Editing a nanobody against Paramecium Mediator subunit 31

The target is Mediator of RNA polymerase II transcription subunit 31 from Paramecium: MQKIYDDYKRFQMDLEFVQLLANPQYIYQLATKQYFEDDQFVNYLQYLLYFKRPEFLKYIKYPVCIKMLDCLQNEEFRLQMKDRNFADKISKQIEVTFQILQSK

The starting nanobody, numbered sequentially along its chain: EVQLVESGGGLVQAGGSLGLSCSASGLTSSTLSSGWYRQAPGKQREFVARILLADITIYADTVKGRFTISRDNAKNTVYLQMNSLKPEDTAVYYCSSTTFSGEDYWGQGTLVTVSS

Here is the predicted structure of the unmutated complex.
Amino acid sequence: MQKIYDDYKRFQMDLEFVQLLANPQYIYQLATKQYFEDDQFVNYLQYLLYFKRPEFLKYIKYPVCIKMLDCLQNEEFRLQMKDRNFADKISKQIEVTFQILQSK
Amino acid sequence: EVQLVESGGGLVQAGGSLGLSCSASGLTSSTLSSGWYRQAPGKQREFVARILLADITIYADTVKGRFTISRDNAKNTVYLQMNSLKPEDTAVYYCSSTTFSGEDYWGQGTLVTVSS
């Protein structure tokens, strides 16, 4: 009983966090606060790739977060996110994509 | 040995305010989130508020606009400011911290009683 409750709580926390990655400005904050220099955090980002499995992907409300999660597996991308101009470019690309999709 | 210690509970009149604190010691793993849960008599423990990396906050619908979670990283302390308290806020309040590996740590709880 306790293990089942703990697994569900962990899944909900993982789901909350992974979807925040849809916001490049949040990733910029994580980068500037040195979270990508913490190996435990980088390992956690790799662990979150389980959301790419169909049985977990169905819970994702902001699909761009999965693309961002993939990008974050690359060390050079994590370094680039320390640059505000780069983060702003990503934000604009996401915004333009939403505007195109809304016109349909 | 991880220890979470809540403080600030007590008796308060409806419409009043209380501030809760949760001091953490012994955390060696990086923390994904810290937060507050509560359990009223005869009810299941329920989520109240959570603070994530870069101080992103999440609230239960029942407390939005009345409760504020915050953190002081230098003191390893998480706070819950509770305003406009209602009798239905009466519960034992627990703080919790969850690591990147999914390990959960809980405090012993602090009782908040809101009288009408």

Every structure and outcome here reflects how a prediction model sees the interface, and none is a laboratory measurement.

1. What happens when the nanobody's CDR3 receives p.Phe100Trp and p.Asp104Glu? Result: The mutant is predicted to bind more weakly than the starting design, which remains the template (the best design so far). In the template, Phe100 rests against the target's Gln40, Phe41 and Tyr44, while Asp104 forms a salt bridge with target Lys9 and lies near the like-charged Asp6. Both edits keep the chemical class but add size, which may spoil the fit. The model cannot place the mutant reliably, so neither edit can be singled out.

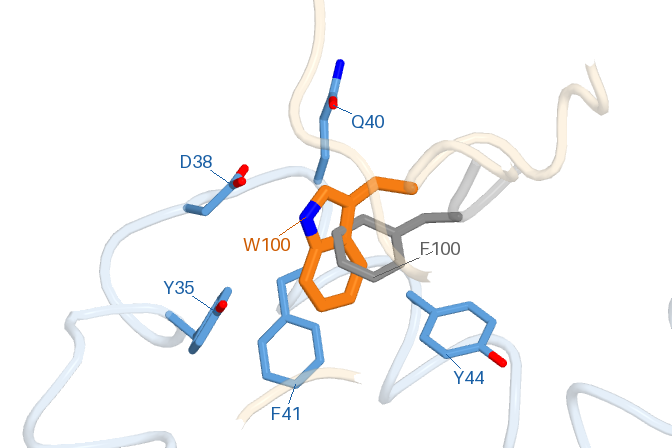
The p.Phe100Trp edit, laid onto the template's pose near target Gln40, Phe41 and Tyr44, with the old side chain in gray, the new one in orange and target residues in blue. These views use one predicted model apiece and draw its polar contacts as dashes; a bond that most other predictions lack is treated as absent in the text.

2. How does the binder respond to p.Ser30Thr in CDR1 together with p.Arg50Ala in CDR2? Result: Predicted affinity falls, and the pair is dropped. Ser30 hydrogen bonds to Asp38 in a target loop, and Arg50 lies along the target's Met13 while forming a salt bridge with Glu16. Threonine retains a hydroxyl, whereas alanine has neither arginine's reach nor its charge. That makes position 50 the likelier cause, though the edits come together and the mutant's pose is uncertain.

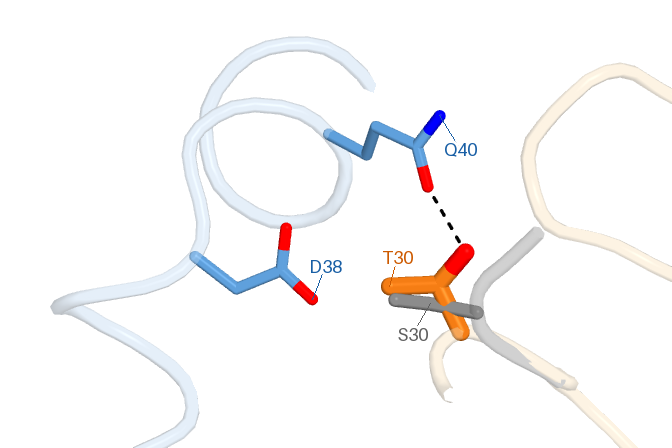
The p.Ser30Thr edit beside target Asp38 and Gln40.

3. What does p.Arg50Leu do on its own in CDR2? Result: By the model, this mutant is less likely to bind, and no dependable pose emerges. Leucine could in principle offer a greasy surface to the target's Met13, but it cannot pair with Glu16. Since this is the only edit, hydrophobicity alone appears to be a poor substitute for arginine's long, positively charged side chain. The template keeps Arg50.

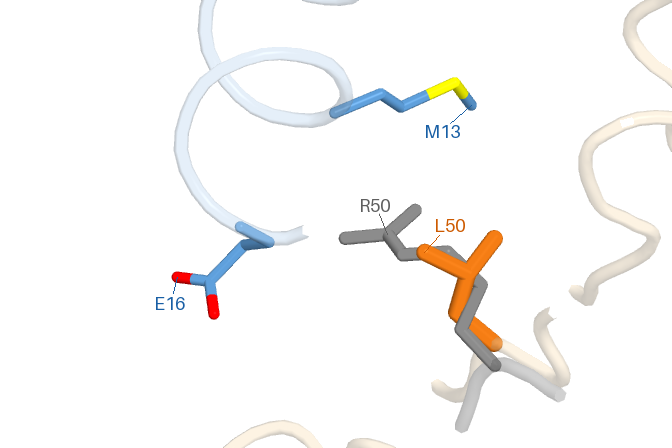
The p.Arg50Leu edit with target Met13 and Glu16.

4. What follows from combining p.Arg50Ser and p.Leu53Val, both in CDR2? Result: The combination is predicted to weaken binding and is set aside. The binder's Leu53 nestles among target Phe17, Leu30, Tyr35 and Phe41, and its backbone hydrogen bonds to Tyr26. Valine is shorter and may not fill this hydrophobic patch, while serine gives up the charge pairing with Glu16. Either loss could matter, and the model offers no trustworthy placement to separate them.

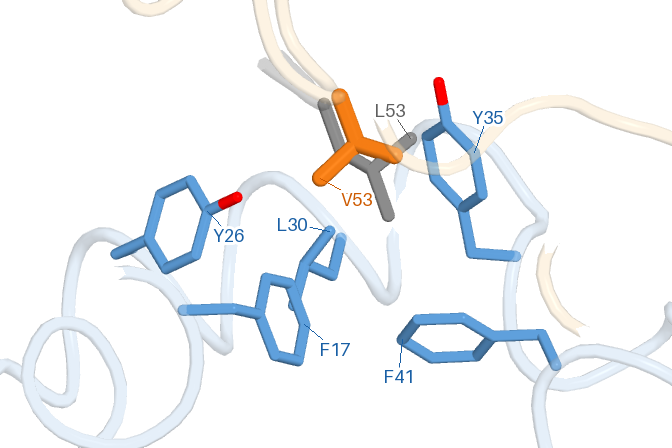
The p.Leu53Val edit among target Phe17, Tyr26, Leu30, Tyr35 and Phe41.

5. Where do p.Arg50Asp in CDR2 and p.Thr98Ser in CDR3 take the design? Result: Predicted affinity goes down, so the template stands. Both original residues touch the target's helical Met13, and both replacements are smaller. Aspartate would also put a negative charge where arginine paired with target Glu16. Repulsion and lost packing are plausible reasons, but the mutant's binding geometry is unresolved.

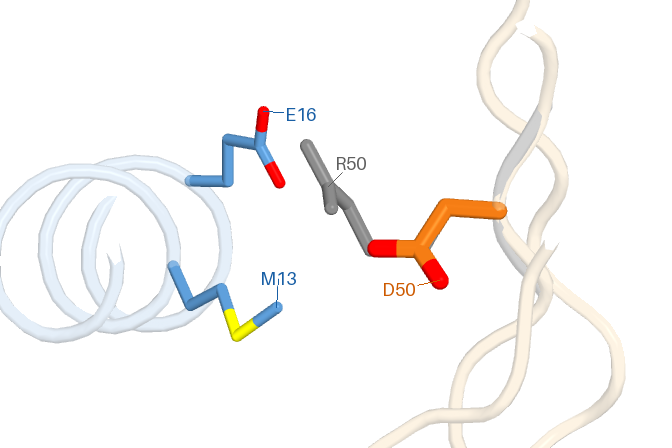
The p.Arg50Asp edit, laid onto the template's pose beside target Met13 and Glu16.

6. What is the effect of p.Ser96Arg with p.Phe100Ala in CDR3? Result: The model rates binding as less likely, and neither edit is kept. Ser96 hydrogen bonds to the target's Lys9, so arginine here would bring a bulky positive group toward another positive charge. Alanine at 100 removes the ring that meets target Gln40, Phe41 and Tyr44. With the complex too uncertain to read, both remain possible explanations.

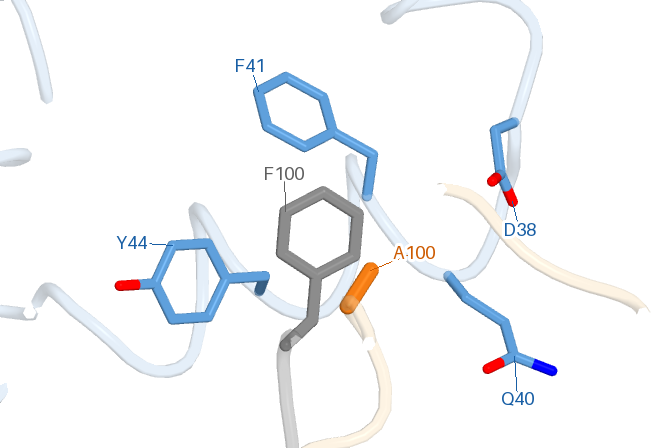
The p.Phe100Ala edit near target Asp38, Gln40, Phe41 and Tyr44.

7. How does p.Arg50Ser behave without a second edit? Result: It is predicted to weaken binding, and again the model settles on no clear pose. Serine is polar, but short and uncharged, so it is unlikely to cover the target's Met13 or replace the salt bridge to Glu16. Together with the leucine mutant, this suggests that the site favors arginine's combination of length and charge. The template is unchanged.

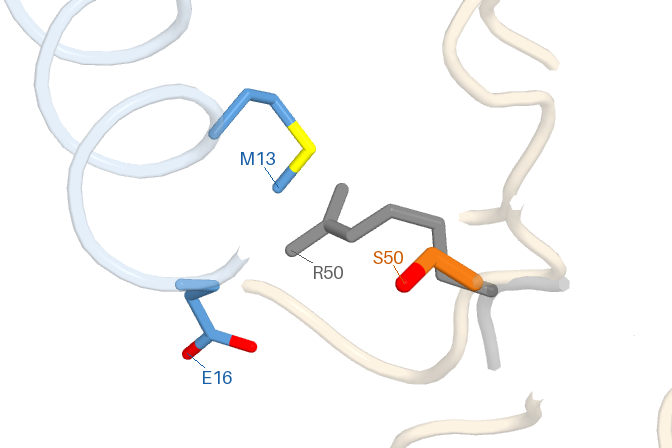
The p.Arg50Ser edit with target Met13 and Glu16.

8. What comes of p.Ser30Ala and p.Leu32Pro in CDR1? Result: The computed affinity drops, and the mutant is discarded. Alanine lacks the hydroxyl that Ser30 offers to target Asp38. Proline replaces a leucine that leans on target Phe17 and Tyr44, and it also restricts the loop's backbone. These are inferences from the template, because the mutant cannot be positioned with confidence.

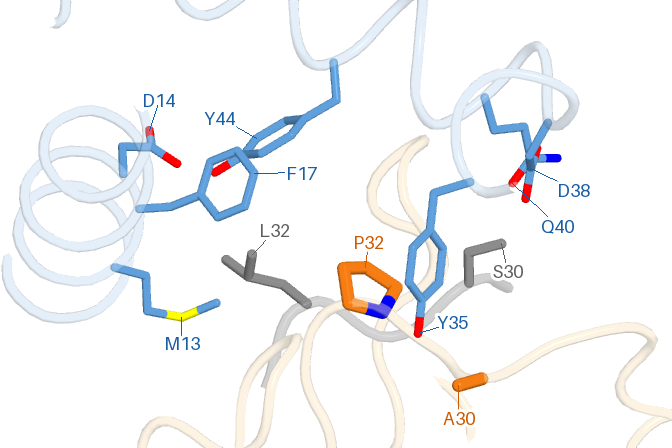
The p.Leu32Pro and p.Ser30Ala edits near target Phe17, Asp38 and Tyr44.

9. How does the design fare with p.Ala54Leu in CDR2 and p.Phe100Tyr in CDR3? Result: Predicted affinity rises sharply, and this mutant becomes the template. Ala54 touched the target's Tyr26 and Lys33; leucine keeps these and extends to Gln29 and Leu30 on the same helical stretch. Tyr100 retains the contacts with target Gln40, Phe41 and Tyr44 and adds a hydrogen bond to Arg10 involving backbone. The binder's Leu52 also comes against Glu16. Broader hydrophobic coverage could explain the gain, but this mutant alone cannot divide the credit.

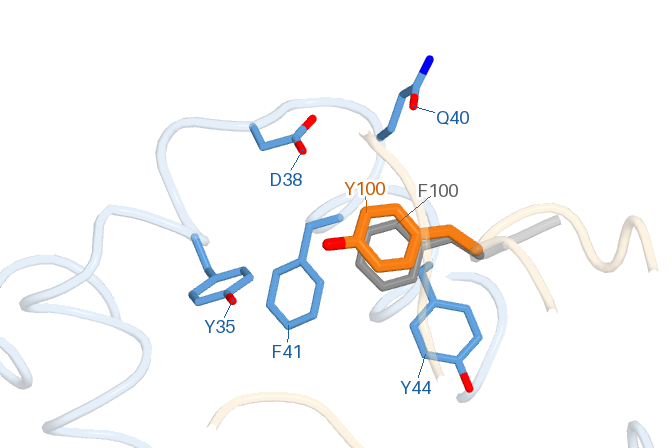
The p.Phe100Tyr edit among target Tyr35, Asp38, Gln40, Phe41 and Tyr44.

10. What do p.Leu53Ala in CDR2 and p.Thr98Glu in CDR3 do to this template? Result: The mutant is far less likely to bind, by the model, and is not carried forward. Alanine strips away most of the side chain that meets target Phe17, Leu30, Tyr35 and Phe41. Glutamate puts a charge where threonine lay against the nonpolar Met13. An emptied patch and a poorly accommodated charge could each be costly, and no reliable pose is available to tell them apart.

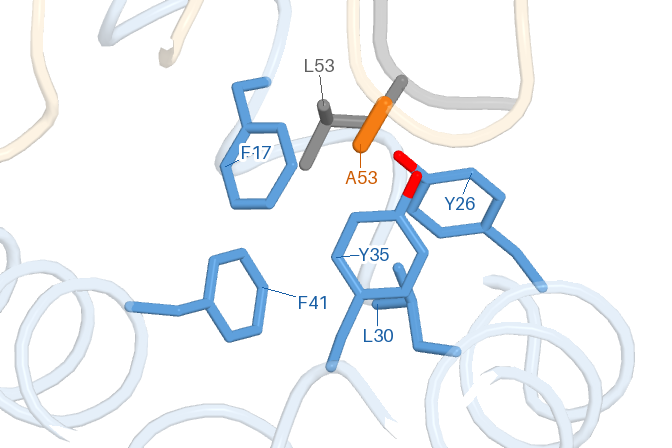
The p.Leu53Ala edit among target Phe17, Tyr26, Leu30, Tyr35 and Phe41.

11. What happens when p.Tyr100Phe restores the original CDR3 residue? Result: The reversal is predicted to strengthen binding and gives the new template. Phe100 still meets the target's Gln40 and Phe41, and it now touches Tyr35 and Asp38 while losing Tyr44 and the hydrogen bond to Arg10. The binder's Leu54 also slips away from Lys33. The ring may seat better without a hydroxyl. This design differs from the start only by p.Ala54Leu, so that edit accounts for the large predicted gain over the starting nanobody.

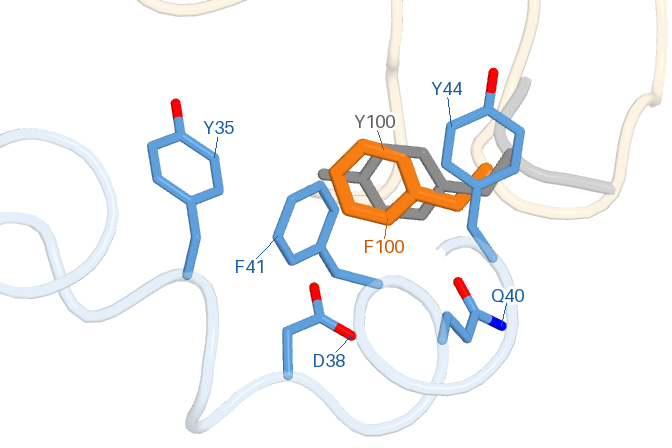
The p.Tyr100Phe edit among target Tyr35, Asp38, Gln40, Phe41 and Tyr44.

12. What is the outcome of p.Ile58Phe in CDR2 plus p.Glu103Arg in CDR3? Result: Binding becomes more likely in the model, and both edits join the template. Phe58 lies against the target's Glu16, as isoleucine did, while position 103 has no lasting target contact before or after. Elsewhere in the binder, Leu32 gains target Met13, Leu53 loses Phe17, and Asp104 moves away from the like-charged Asp6. A broader ring or the altered charge might help, but the contacts do not clearly explain the gain.

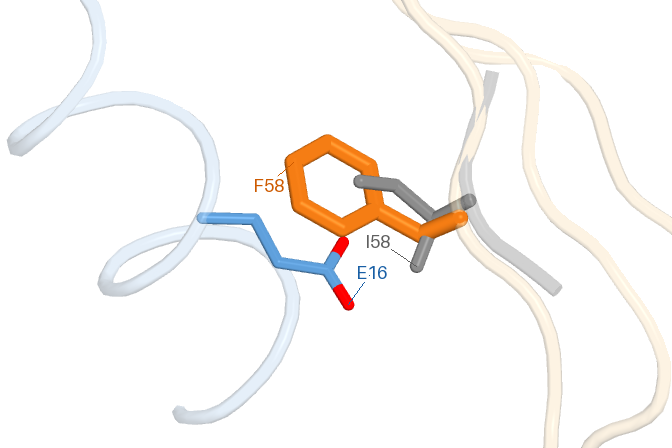
The p.Ile58Phe edit beside target Glu16.

13. How do p.Arg50Leu and p.Ile56Val in CDR2 affect the current template? Result: Predicted affinity falls steeply, and the pair is rejected. Leu50 has no salt bridge to the target's Glu16 and only grazes Met13. Val56 keeps target Leu20 but loses Tyr26. New polar links, from binder Ser29 to Gln40 and from binder Gly102 and Asp104 to Arg10, do not compensate. Losing arginine is the likelier cause, since p.Arg50Leu was already unfavorable alone.

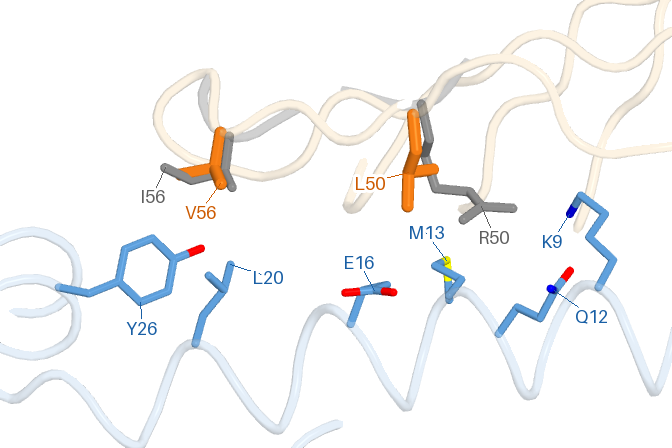
The p.Arg50Leu and p.Ile56Val edits near target Met13, Glu16, Leu20 and Tyr26.

14. What changes with p.Leu52Met in CDR2 and p.Asp104Thr in CDR3? Result: These edits are predicted to weaken binding, so the template stays. Leu52 lies against the target's Glu16 and Phe17, and methionine keeps Phe17 but trades Glu16 for Met13. Neutral Thr104 scarcely reaches target Lys9, with which aspartate formed a salt bridge. The binder's Gly102 gains a backbone hydrogen bond to Arg10. The lost charge pair is a reasonable explanation, although the shifted packing may contribute.

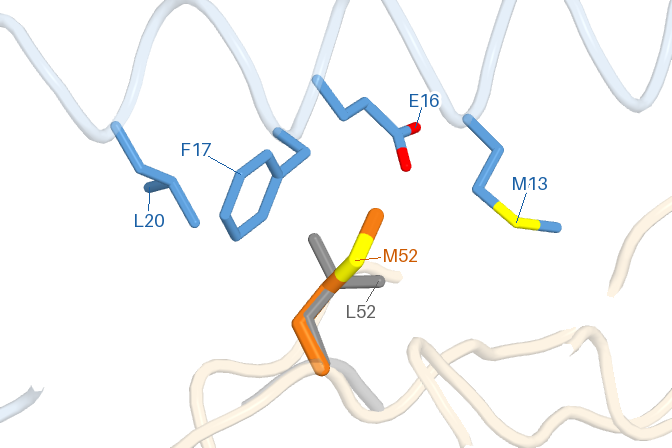
The p.Leu52Met edit near target Met13, Glu16, Phe17 and Leu20.

15. What results from p.Thr31Ile in CDR1 with p.Ile56Ala in CDR2? Result: Predicted affinity rises, and the mutant takes over as template. Position 31 makes no persistent target contact in either form. Ala56 keeps the target's Leu20 and gives up Tyr26, as valine did, so that contact appears dispensable. Meanwhile the binder's Phe58 reaches Leu20, Leu53 regains Phe17, and Ser30 hydrogen bonds to Asp38. A smaller residue at 56 may let its neighbors settle closer, but an indirect effect of Ile31 cannot be excluded.

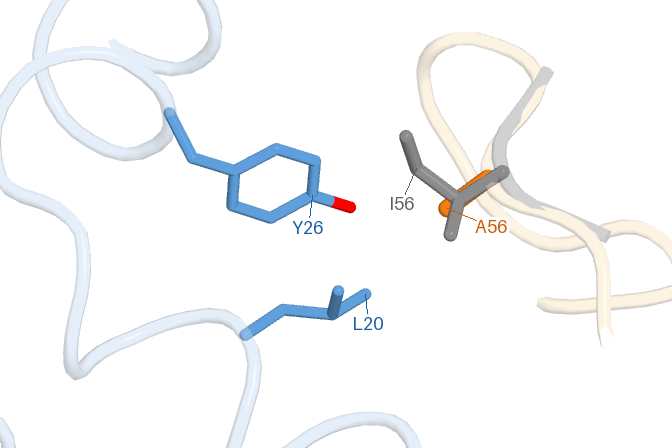
The p.Ile56Ala edit beside target Leu20 and Tyr26.

16. What does the model make of p.Leu32Ile in CDR1 and p.Phe100Val in CDR3? Result: It finds this mutant less likely to bind, and the template is retained. Ile32 keeps the target's Tyr44 but loses Met13 and Phe17. Val100 keeps target Gln40 and Phe41 but no longer reaches Tyr35 or Asp38, and the hydrogen bond from binder Ser30 to Asp38 disappears. The binder's Leu52 and Leu54 pick up Leu20 and Lys33, respectively, without offsetting this. Both new side chains branch close to the backbone and seem to lack the reach these sites favor.

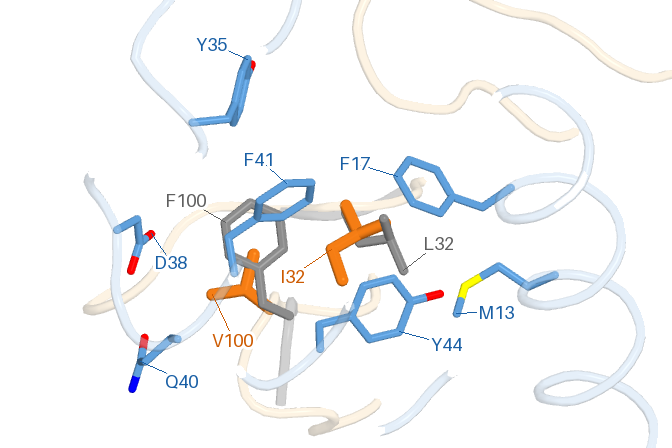
The p.Phe100Val and p.Leu32Ile edits near target Met13, Phe17, Tyr35, Gln40, Phe41 and Tyr44.

The best design overall is mutant 15, which carries p.Thr31Ile, p.Ala54Leu, p.Ile56Ala, p.Ile58Phe and p.Glu103Arg. Its interface is modelled with confidence, and it is predicted to bind far better than the starting nanobody.

Its sequence is: EVQLVESGGGLVQAGGSLGLSCSASGLTSSILSSGWYRQAPGKQREFVARILLLDATFYADTVKGRFTISRDNAKNTVYLQMNSLKPEDTAVYYCSSTTFSGRDYWGQGTLVTVSS

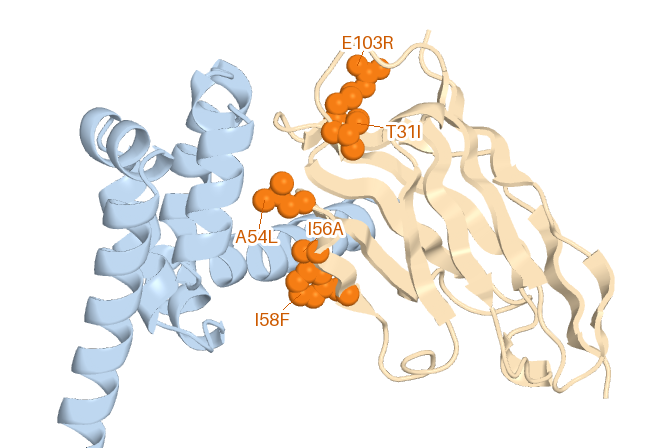
The whole final complex, with the target in pale blue, the binder in pale orange and the side chains that differ from the start as orange spheres.

What does this target want from a binder? The predictions favor hydrophobic coverage of its helices, supported by charge pairs. The clearest gain comes from leucine at binder position 54, against target Tyr26, Gln29 and Leu30. The clearest requirement is arginine at 50, spanning target Met13 and pairing with Glu16.

The remaining preferences rest mostly on paired edits and are less certain. They favor Leu53 in the patch formed by target Phe17, Leu30, Tyr35 and Phe41, Leu32 against Met13, Phe17 and Tyr44, and Leu52 beside Glu16 and Phe17. Position 100 does best with phenylalanine near target Tyr35, Gln40 and Phe41, outperforming tyrosine in a direct comparison. A small residue at 56 with an aromatic one at 58 suits target Leu20. The best design also keeps Ser30 for target Asp38, and Thr98 and Asp104 for Lys9, although Asp104 again sits near Asp6. The binder's framework residues Tyr37, Arg45 and Trp106 cover the target's Tyr5 and Lys9 region.

The predictions argue against replacing Arg50, shrinking the side chains at 53 or 100, reshaping Leu32, or removing the negative charge at 104. Adding charge at 96 or 98 also looks risky, and extra hydrogen bonds do not by themselves signal a better design.